A histidine on a short helix, with a phenylalanine on a nearby strand, marks this site on an LTD domain-containing protein from Bacteroidota. Much of the surrounding surface is loop, and the binder is a helical miniprotein of 91 residues. All structures and binding outcomes here are computed predictions, with no assay behind them.

Target sequence: MTQSRSTVPSRGSRAQFERRVSQLPDETRARLAKGELQAADAAFYVVKSVAGSRSQKMLRDDDNKVVGISNLSSGKLEKGSYFLLDGITLLAGTAGEGETAHDVNFNVLPDFIRNGQFELSANNTTIIDGASLELFNTSGQDVAVGHYTLDNPKMIDEQKAIELNLEWGADAPAGTFIKAILRGSVVTKA

Starting binder: SKVERAIRVLRRVLEIVDRAGANPAERKAVESALRFAERVLAAGRPDDPETVRKIFYLLRDLAQIYEPDKASLLNEDNVERLADAIERKLQ

Here is the predicted structure of the unmutated complex.
């Protein structure tokens, strides 16, 4: 009998959250201890067109929540929310003529994007500076397509901008879209 | 009709892009949206709400290329904003 391989995402997000609870404000920690708040799984996402471009800021001040496009407004957490970011998924796809972002089948980043680089910042601090997008190549790995797990998960404060900026060396074809998913745990009311 | 209005905006945008010599992928994105809207008009159903919404989504996707910081401000009532943004960018 061969042992099946698992593609289930890491179950360590809550455990990682508890190890980093000291990064929360004293009031928030006290409310967590009282059971007034709880950590819940979170997967924030955003979709952007990159047609004709060599770069994209995946999170922007004017982002609005639109089902299928984004569930994170203004590139930051709402007041009262704290987010332990433990991983990022980057996917790409192509819309044909007459197709929109809502029609795209998202999958692996194309080579010319994957050969590029990215920057990740939050809490006015650079978390990753100019790293290769090859980190999102999961080919031959037992993980979700396009997923990169942070070695050091980061607690992101309420109302602080999260910046995920991508660059690559060639103009993206017409109809090219990128989807970013920020995975982790969010503090929410119990 | 809203489709006819979108076609006028897309034709204006294509003229601006051609005059400015914009990159081929940007031009193709505009041209593809225009051709789709023209096919819709020729099919004789320019007021179908699902069709109007899809054309608006195409315009929104173009706004992300040319006015990425304010693309979310585009709506069915201000679609000329797209042409204005492209003209400013390509100056």
């Amino acid at each position: 009998m061969t042992q099946s391989r698992s593609t289930v995402p890491s179950r360590g997000s809550r455990a990682q959250f508890e190890r980093r609870v000291s990064q929360l404000p004293d009031e928030t920690r006290a409310r967590l201890a009282k059971g007034e708040l709880q950590a819940a799984d979170a997967a924030f996402y955003v979709v952007k067109s990159v047609a004709g471009s060599r770069s994209q800021k995946m999170l922007r001040d004017d982002d609005n929540k639109v089902v299928g496009i984004s569930n994170l407004s203004s590139g930051k957490l709402e007041k009262g929310s704290y987010f332990l970011l433990d991983g990022i998924t980057l996917l790409a796809g192509t819309a044909g003529e007459g197709e929109t972002a809502h029609d795209v089948n998202f999958n692996v980043l194309p080579d010319f994007i994957r050969n590029g680089q990215f920057e990740l910042s939050a809490n006015n601090t650079t978390i990753i500076d100019g790293a290769s997008l090859e980190l999102f190549n999961t080919s031959g790995q037992d993980v979700a397509v396009g997923h990169y797990t942070l070695d050091n998960p980061k607690m992101i404060d309420e109302q602080k901008a999260i910046e995920l900026n991508l660059e690559w060396g060639a103009d993206a074809p017409a109809g090219t879209f990128i989807k970013a998913i920020l995975r982790g745990s969010v503090v929410t009311k119990a | 009709s809203k489709v006819e209005r979108a076609i006028r905006v897309l034709r204006r945008v294509l003229e601006i892009v051609d005059r400015a010599g914009a990159n081929p992928a940007e031009r193709k994105a505009v041209e593809s949206a225009l051709r789709f809207a023209e096919r819709v008009l020729a099919a004789g159903r320019p007021d179908d709400p699902e069709t109007v919404r899809k054309i608006f989504y195409l315009l929104r996707d173009l706004a992300q290329i040319y006015e990425p910081d304010k693309a979310s401000l585009l709506n069915e009532d201000n679609v000329e904003r797209l042409a204005d943004a492209i003209e400013r960018k390509l100056q």

Each variant is compared with the parent sequence, meaning the best design up to that point. The two chains share some residue names and numbers, so watch which is meant. Swaps are always in the binder.

We begin with Asp61→Phe. This aspartate, on the binder's third helix, hydrogen-bonds to the backbone of target Ala101 and rests against target Phe177. The swap is predicted to weaken binding, and the variant cannot be placed reliably on the target. A second aromatic ring might seem a natural partner for Phe177, but it is bulky and cannot supply the hydrogen bond.

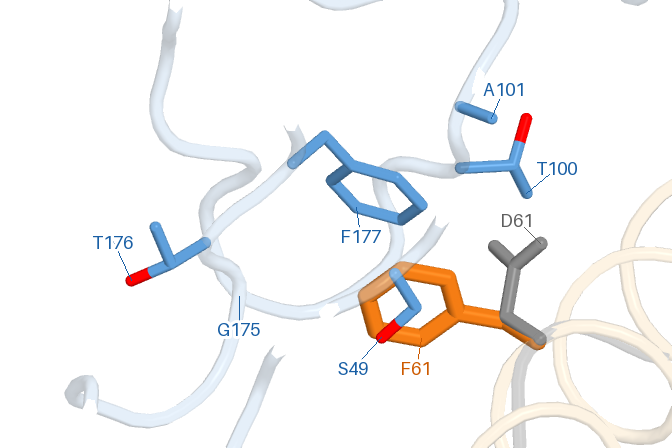
Asp61→Phe on the parent's pose near target Ala101 and Phe177, with the old side chain gray, the new one orange and target residues blue. The close-ups each come from a single predicted structure, whose polar contacts are dashed; the text follows the consensus of the predictions, so the two can differ.

Gln64→Lys changes a residue on the same helix that hydrogen-bonds to the backbone of target Ser49. Predicted affinity is lower, and the binding mode becomes uncertain. An amide can both donate and accept hydrogen bonds, whereas lysine only donates, and its charge may be unwelcome near target Lys48.

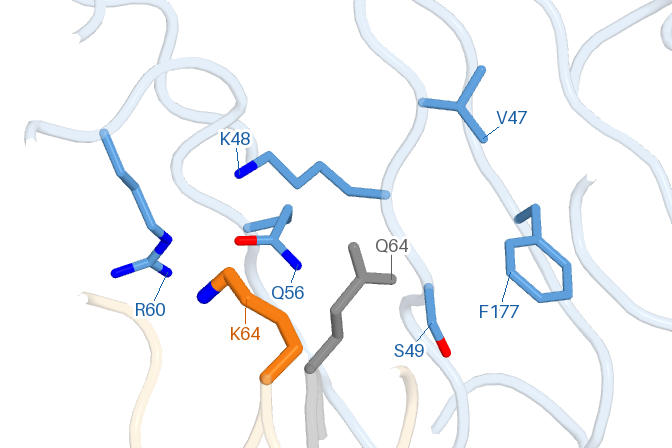
Gln64→Lys on the parent's pose, with target Lys48, Ser49 and Arg60.

On the second helix, Arg35→Glu reverses the charge of a residue that only brushes target Glu97. This is expected to hurt. No dependable complex emerges, but repulsion between the glutamates is a plausible cause.

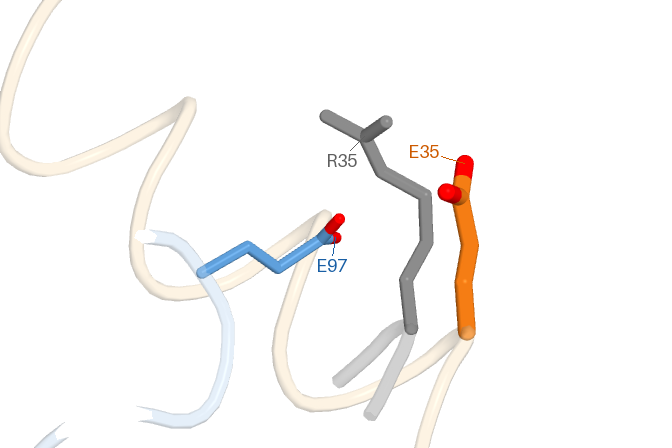
Arg35→Glu on the parent's pose, with target Glu97.

Glu26→Arg/Glu67→Pro alters a second-helix residue that grazes target Ala51 and Gly52, and a loop residue with no lasting contact. The result is a predicted gain, and this variant becomes the parent sequence. Arg26 lies against target Gly52 and hydrogen-bonds to its backbone and to Ser53, while Pro67 lightly touches target Arg60. Elsewhere the binder gains some packing and loses polar contacts, including salt bridges to target Asp103 and Arg60. Arginine's long reach suits exposed loop oxygens, and proline may stiffen the binder's loop, but the credit cannot be divided between them.

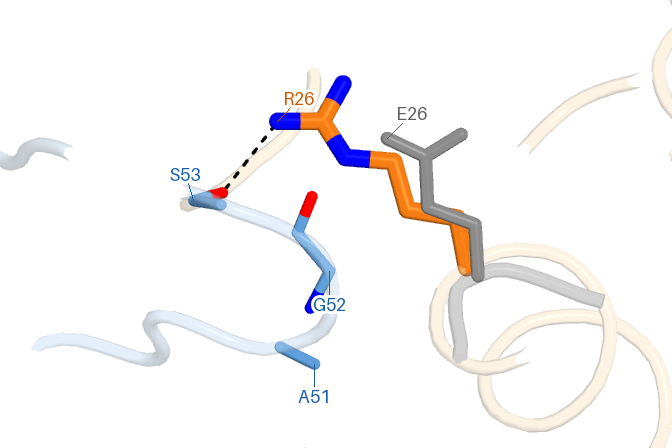
Glu26→Arg with target Ala51, Gly52 and Ser53.

Ala29→Arg enlarges a second-helix residue that sits just within reach of target Ala51 and Ala174. A large predicted loss follows. The pose is too uncertain to read, though there may simply be too little room for arginine.

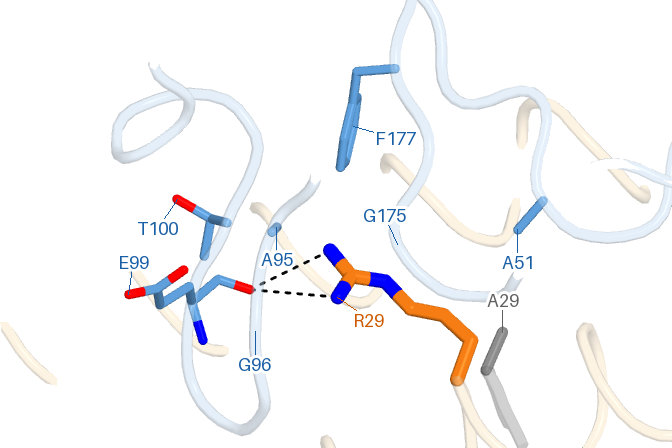
Ala29→Arg among target Ala51, Glu99, Gly175 and Phe177.

Gln64→Asn shortens the side chain while keeping its amide. In the parent sequence, the glutamine hydrogen-bonds to the backbone of target Val47 and Ser49 and leans on Lys48 and Ser49, while its own backbone bonds to target Gln56 and Arg60. The swap is predicted to strengthen binding greatly and is carried forward. Asn64 keeps the Lys48, Ser49 and Gln56 contacts and gives up the others, and binder Pro67 settles against target Arg60. The shorter, less flexible amide may fit the strand more snugly, so fewer hydrogen bonds need not mean a poorer interface.

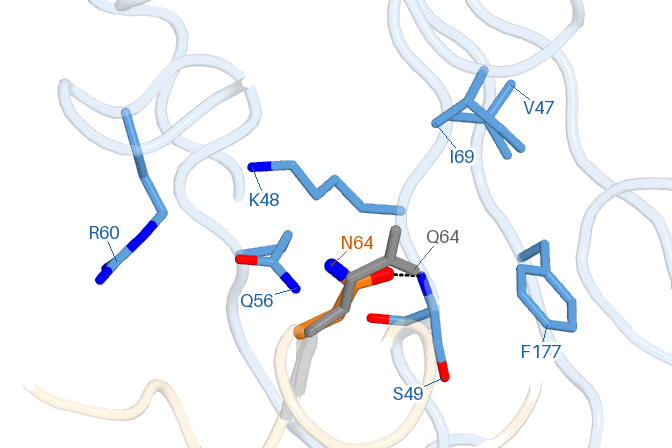
Gln64→Asn with target Val47, Lys48, Ser49 and Gln56.

Arg26→Tyr/Asn64→Tyr puts rings in place of the binder's contacts with target Gly52 and Ser53 and with Lys48, Ser49 and Gln56. Predicted affinity is far lower, with no trustworthy pose. Rigid rings probably struggle to reproduce those hydrogen bonds, though either swap could be responsible.

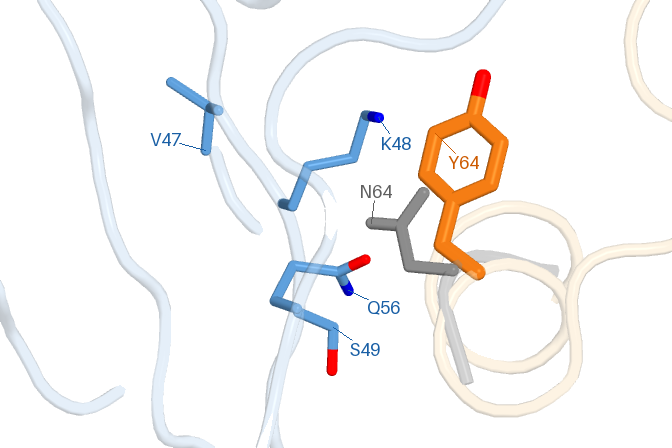
Asn64→Tyr with target Lys48, Ser49 and Gln56.

Pro68→Gly changes a binder loop residue that makes only glancing contact with target Asp62. It is predicted to be very harmful. The glycine has no steady partner, and binder Arg60 loses its hydrogen bond to target His102. Since the proline touched so little, its value probably lies in holding the loop's shape.

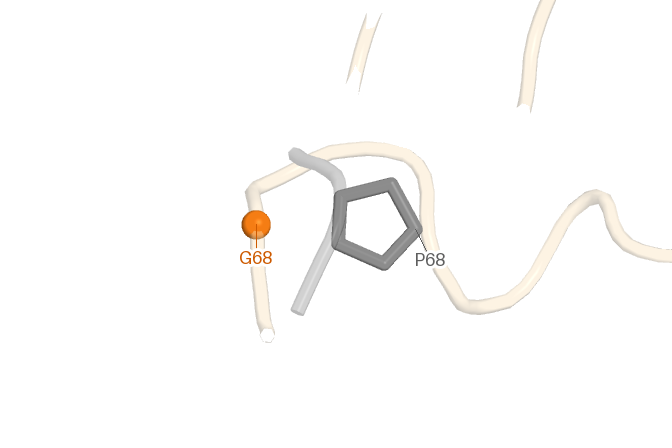
Pro68→Gly, with no target residue close enough to draw.

Ala29→Arg returns, now in a parent sequence where the alanine has no persistent target contact. It is expected to hurt badly. Arg29 hydrogen-bonds to the backbone of target Glu99 and presses on Ala174 and Gly175, while binder Arg26 shifts its backbone partner from target Gly52 to Ala51. The new contacts seem to come at the cost of disturbing the existing fit, consistent with a space that suits a small residue.

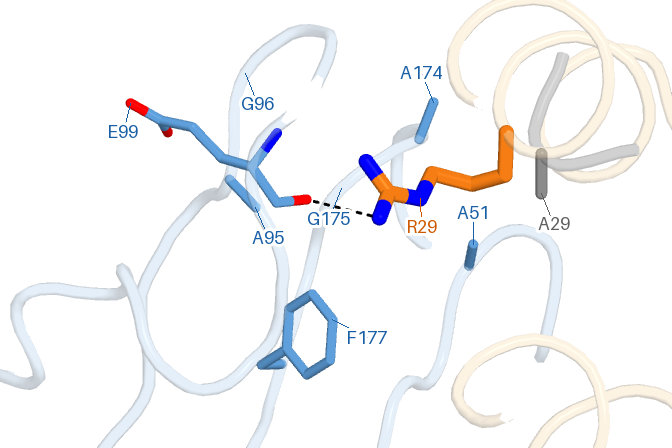
Ala29→Arg with target Glu99, Ala174 and Gly175.

Arg26→Asn/Asn64→Lys shortens the residue that reaches target Gly52 and Ser53 and lengthens the one lying on Lys48 and Ser49. The predicted loss is large, and the binder's placement is unresolved. Lysine at 64 was already unfavorable alone, but asparagine at 26 may also fall short of its partners.

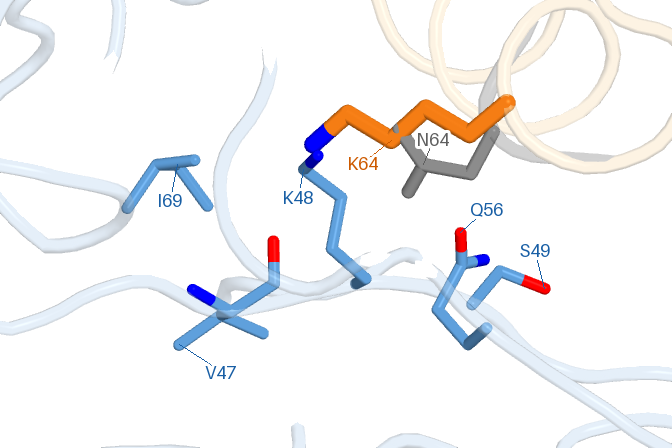
Asn64→Lys on the parent's pose, with target Lys48, Ser49 and Gln56.

Asp61→Asn keeps the size but removes the charge of the residue that meets target Ala101 and Phe177. Binding is predicted to weaken sharply. Asn61 touches target Ser49 and Phe177 but lacks the Ala101 hydrogen bond. Binder Arg60 also lets go of target His102, while binder Tyr57 picks up target Val66. Together with the phenylalanine result, this suggests that the carboxylate itself matters, perhaps as a strong acceptor for a backbone NH.

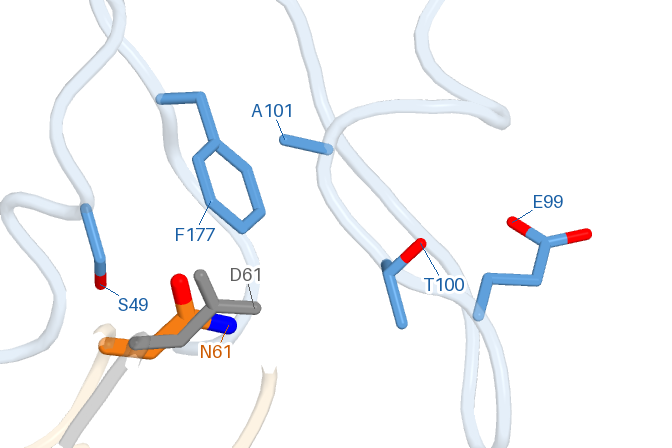
Asp61→Asn with target Ser49, Ala101 and Phe177.

Ala71→Pro changes a binder loop residue in faint contact with target Asp62 and Asn64. The swap is predicted to be helpful and joins the parent sequence. Pro71 nestles against target Asp62, and farther away binder Phe36 regains contact with target Gly98. The ring probably adds contact surface while restraining the loop in a useful shape.

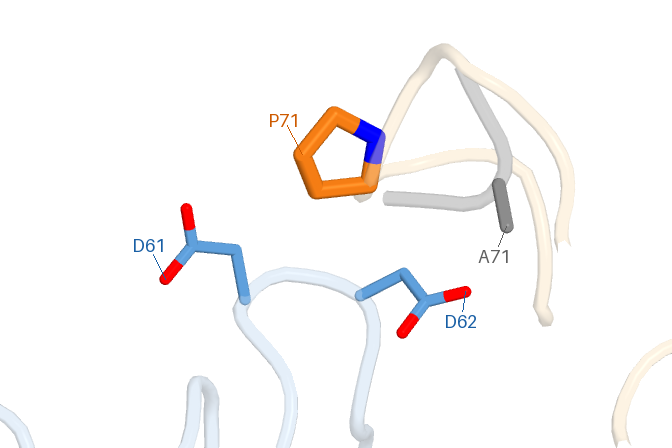
Ala71→Pro, with the old binder laid onto the new pose beside target Asp61 and Asp62.

Asn23→Asp/Tyr57→Arg replaces a loop residue that hydrogen-bonds to the backbone of target Gly52 and a third-helix ring that covers target Thr100 and His102. Predicted affinity falls steeply, and no clear binding mode remains. Aspartate cannot donate a side-chain hydrogen bond, and arginine may cover that patch less well, but their effects are not separated.

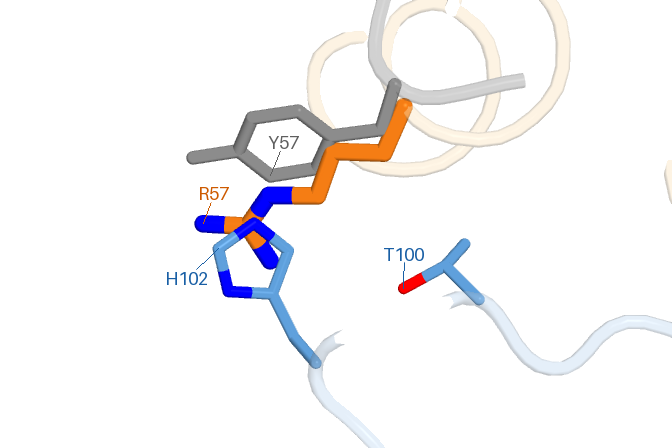
Tyr57→Arg with target Thr100 and His102.

Asn23→Gly removes the side chain from that same partner of target Gly52. This brings a large predicted loss. Gly23 holds no contact, the binder shifts, and its Arg26, Phe36 and Ile65 lose their respective links to the Gly52 backbone, Gly98 and Val50 of the target. The asparagine appears to help position the whole binder, although glycine's flexibility could contribute too.

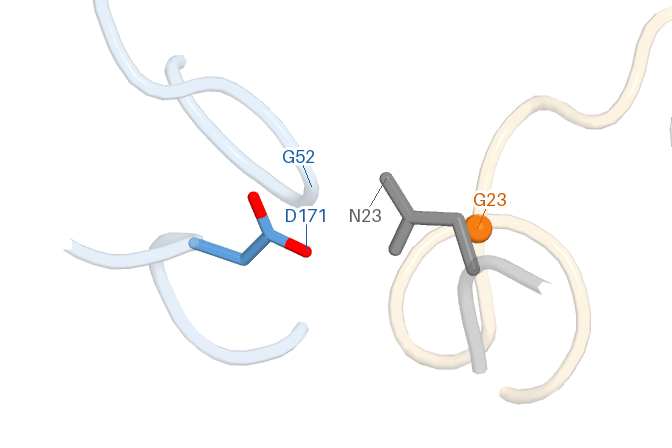
Asn23→Gly with target Gly52 and Asp171.

Arg60→Lys keeps the charge of a third-helix residue that lies against target Ile69 and hydrogen-bonds to His102. It is expected to hurt. Lys60 only skims target Asn64 and Ile69, and binder Tyr57 trades target Thr100 for Val66. Charge alone seems insufficient here, probably because arginine's broad, flat tip offers both packing and hydrogen bonding.

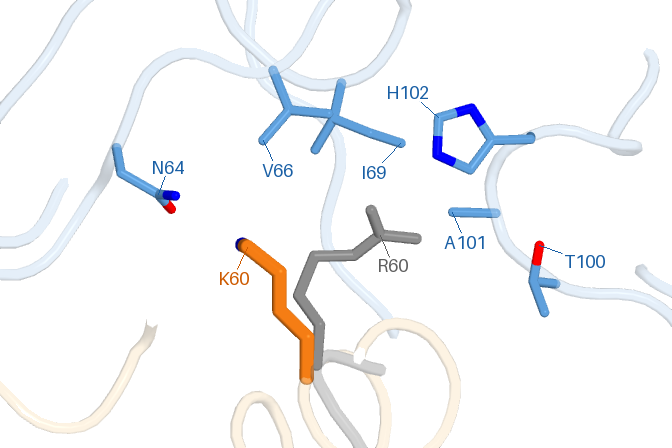
Arg60→Lys with target Asn64, Val66, Ile69 and His102.

The best design overall carries Glu26→Arg/Gln64→Asn/Glu67→Pro/Ala71→Pro. Its predicted affinity is far higher than that of the starting binder, and its interface is modelled with confidence.

Final binder: SKVERAIRVLRRVLEIVDRAGANPARRKAVESALRFAERVLAAGRPDDPETVRKIFYLLRDLANIYPPDKPSLLNEDNVERLADAIERKLQ

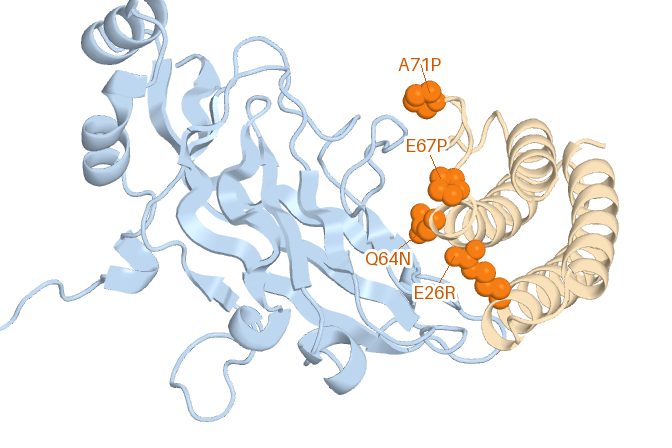
The final complex, with the target pale blue, the binder pale orange and the changed side chains as orange spheres.

The predictions favor a binder that meets this target's exposed backbone with closely fitted polar groups. On the third helix, that means aspartate at 61 for target Ala101, a short amide at 64 for target Ser49, and arginine at 60 for target His102 and Ile69. Binder Tyr57, Leu58 and Ile65 supply the surrounding packing, though none is tested alone. At the target's Gly52 loop, the favored residues are asparagine at 23 and, on evidence from paired swaps, arginine at 26. Prolines suit the binder loop facing target Arg60 and Asp62, at 68 and 71 and possibly 67.

The same predictions argue against a bulky residue at 29, an acid at 35, lysine at 60 or 64, loss of the carboxylate at 61, and glycine at 23 or 68.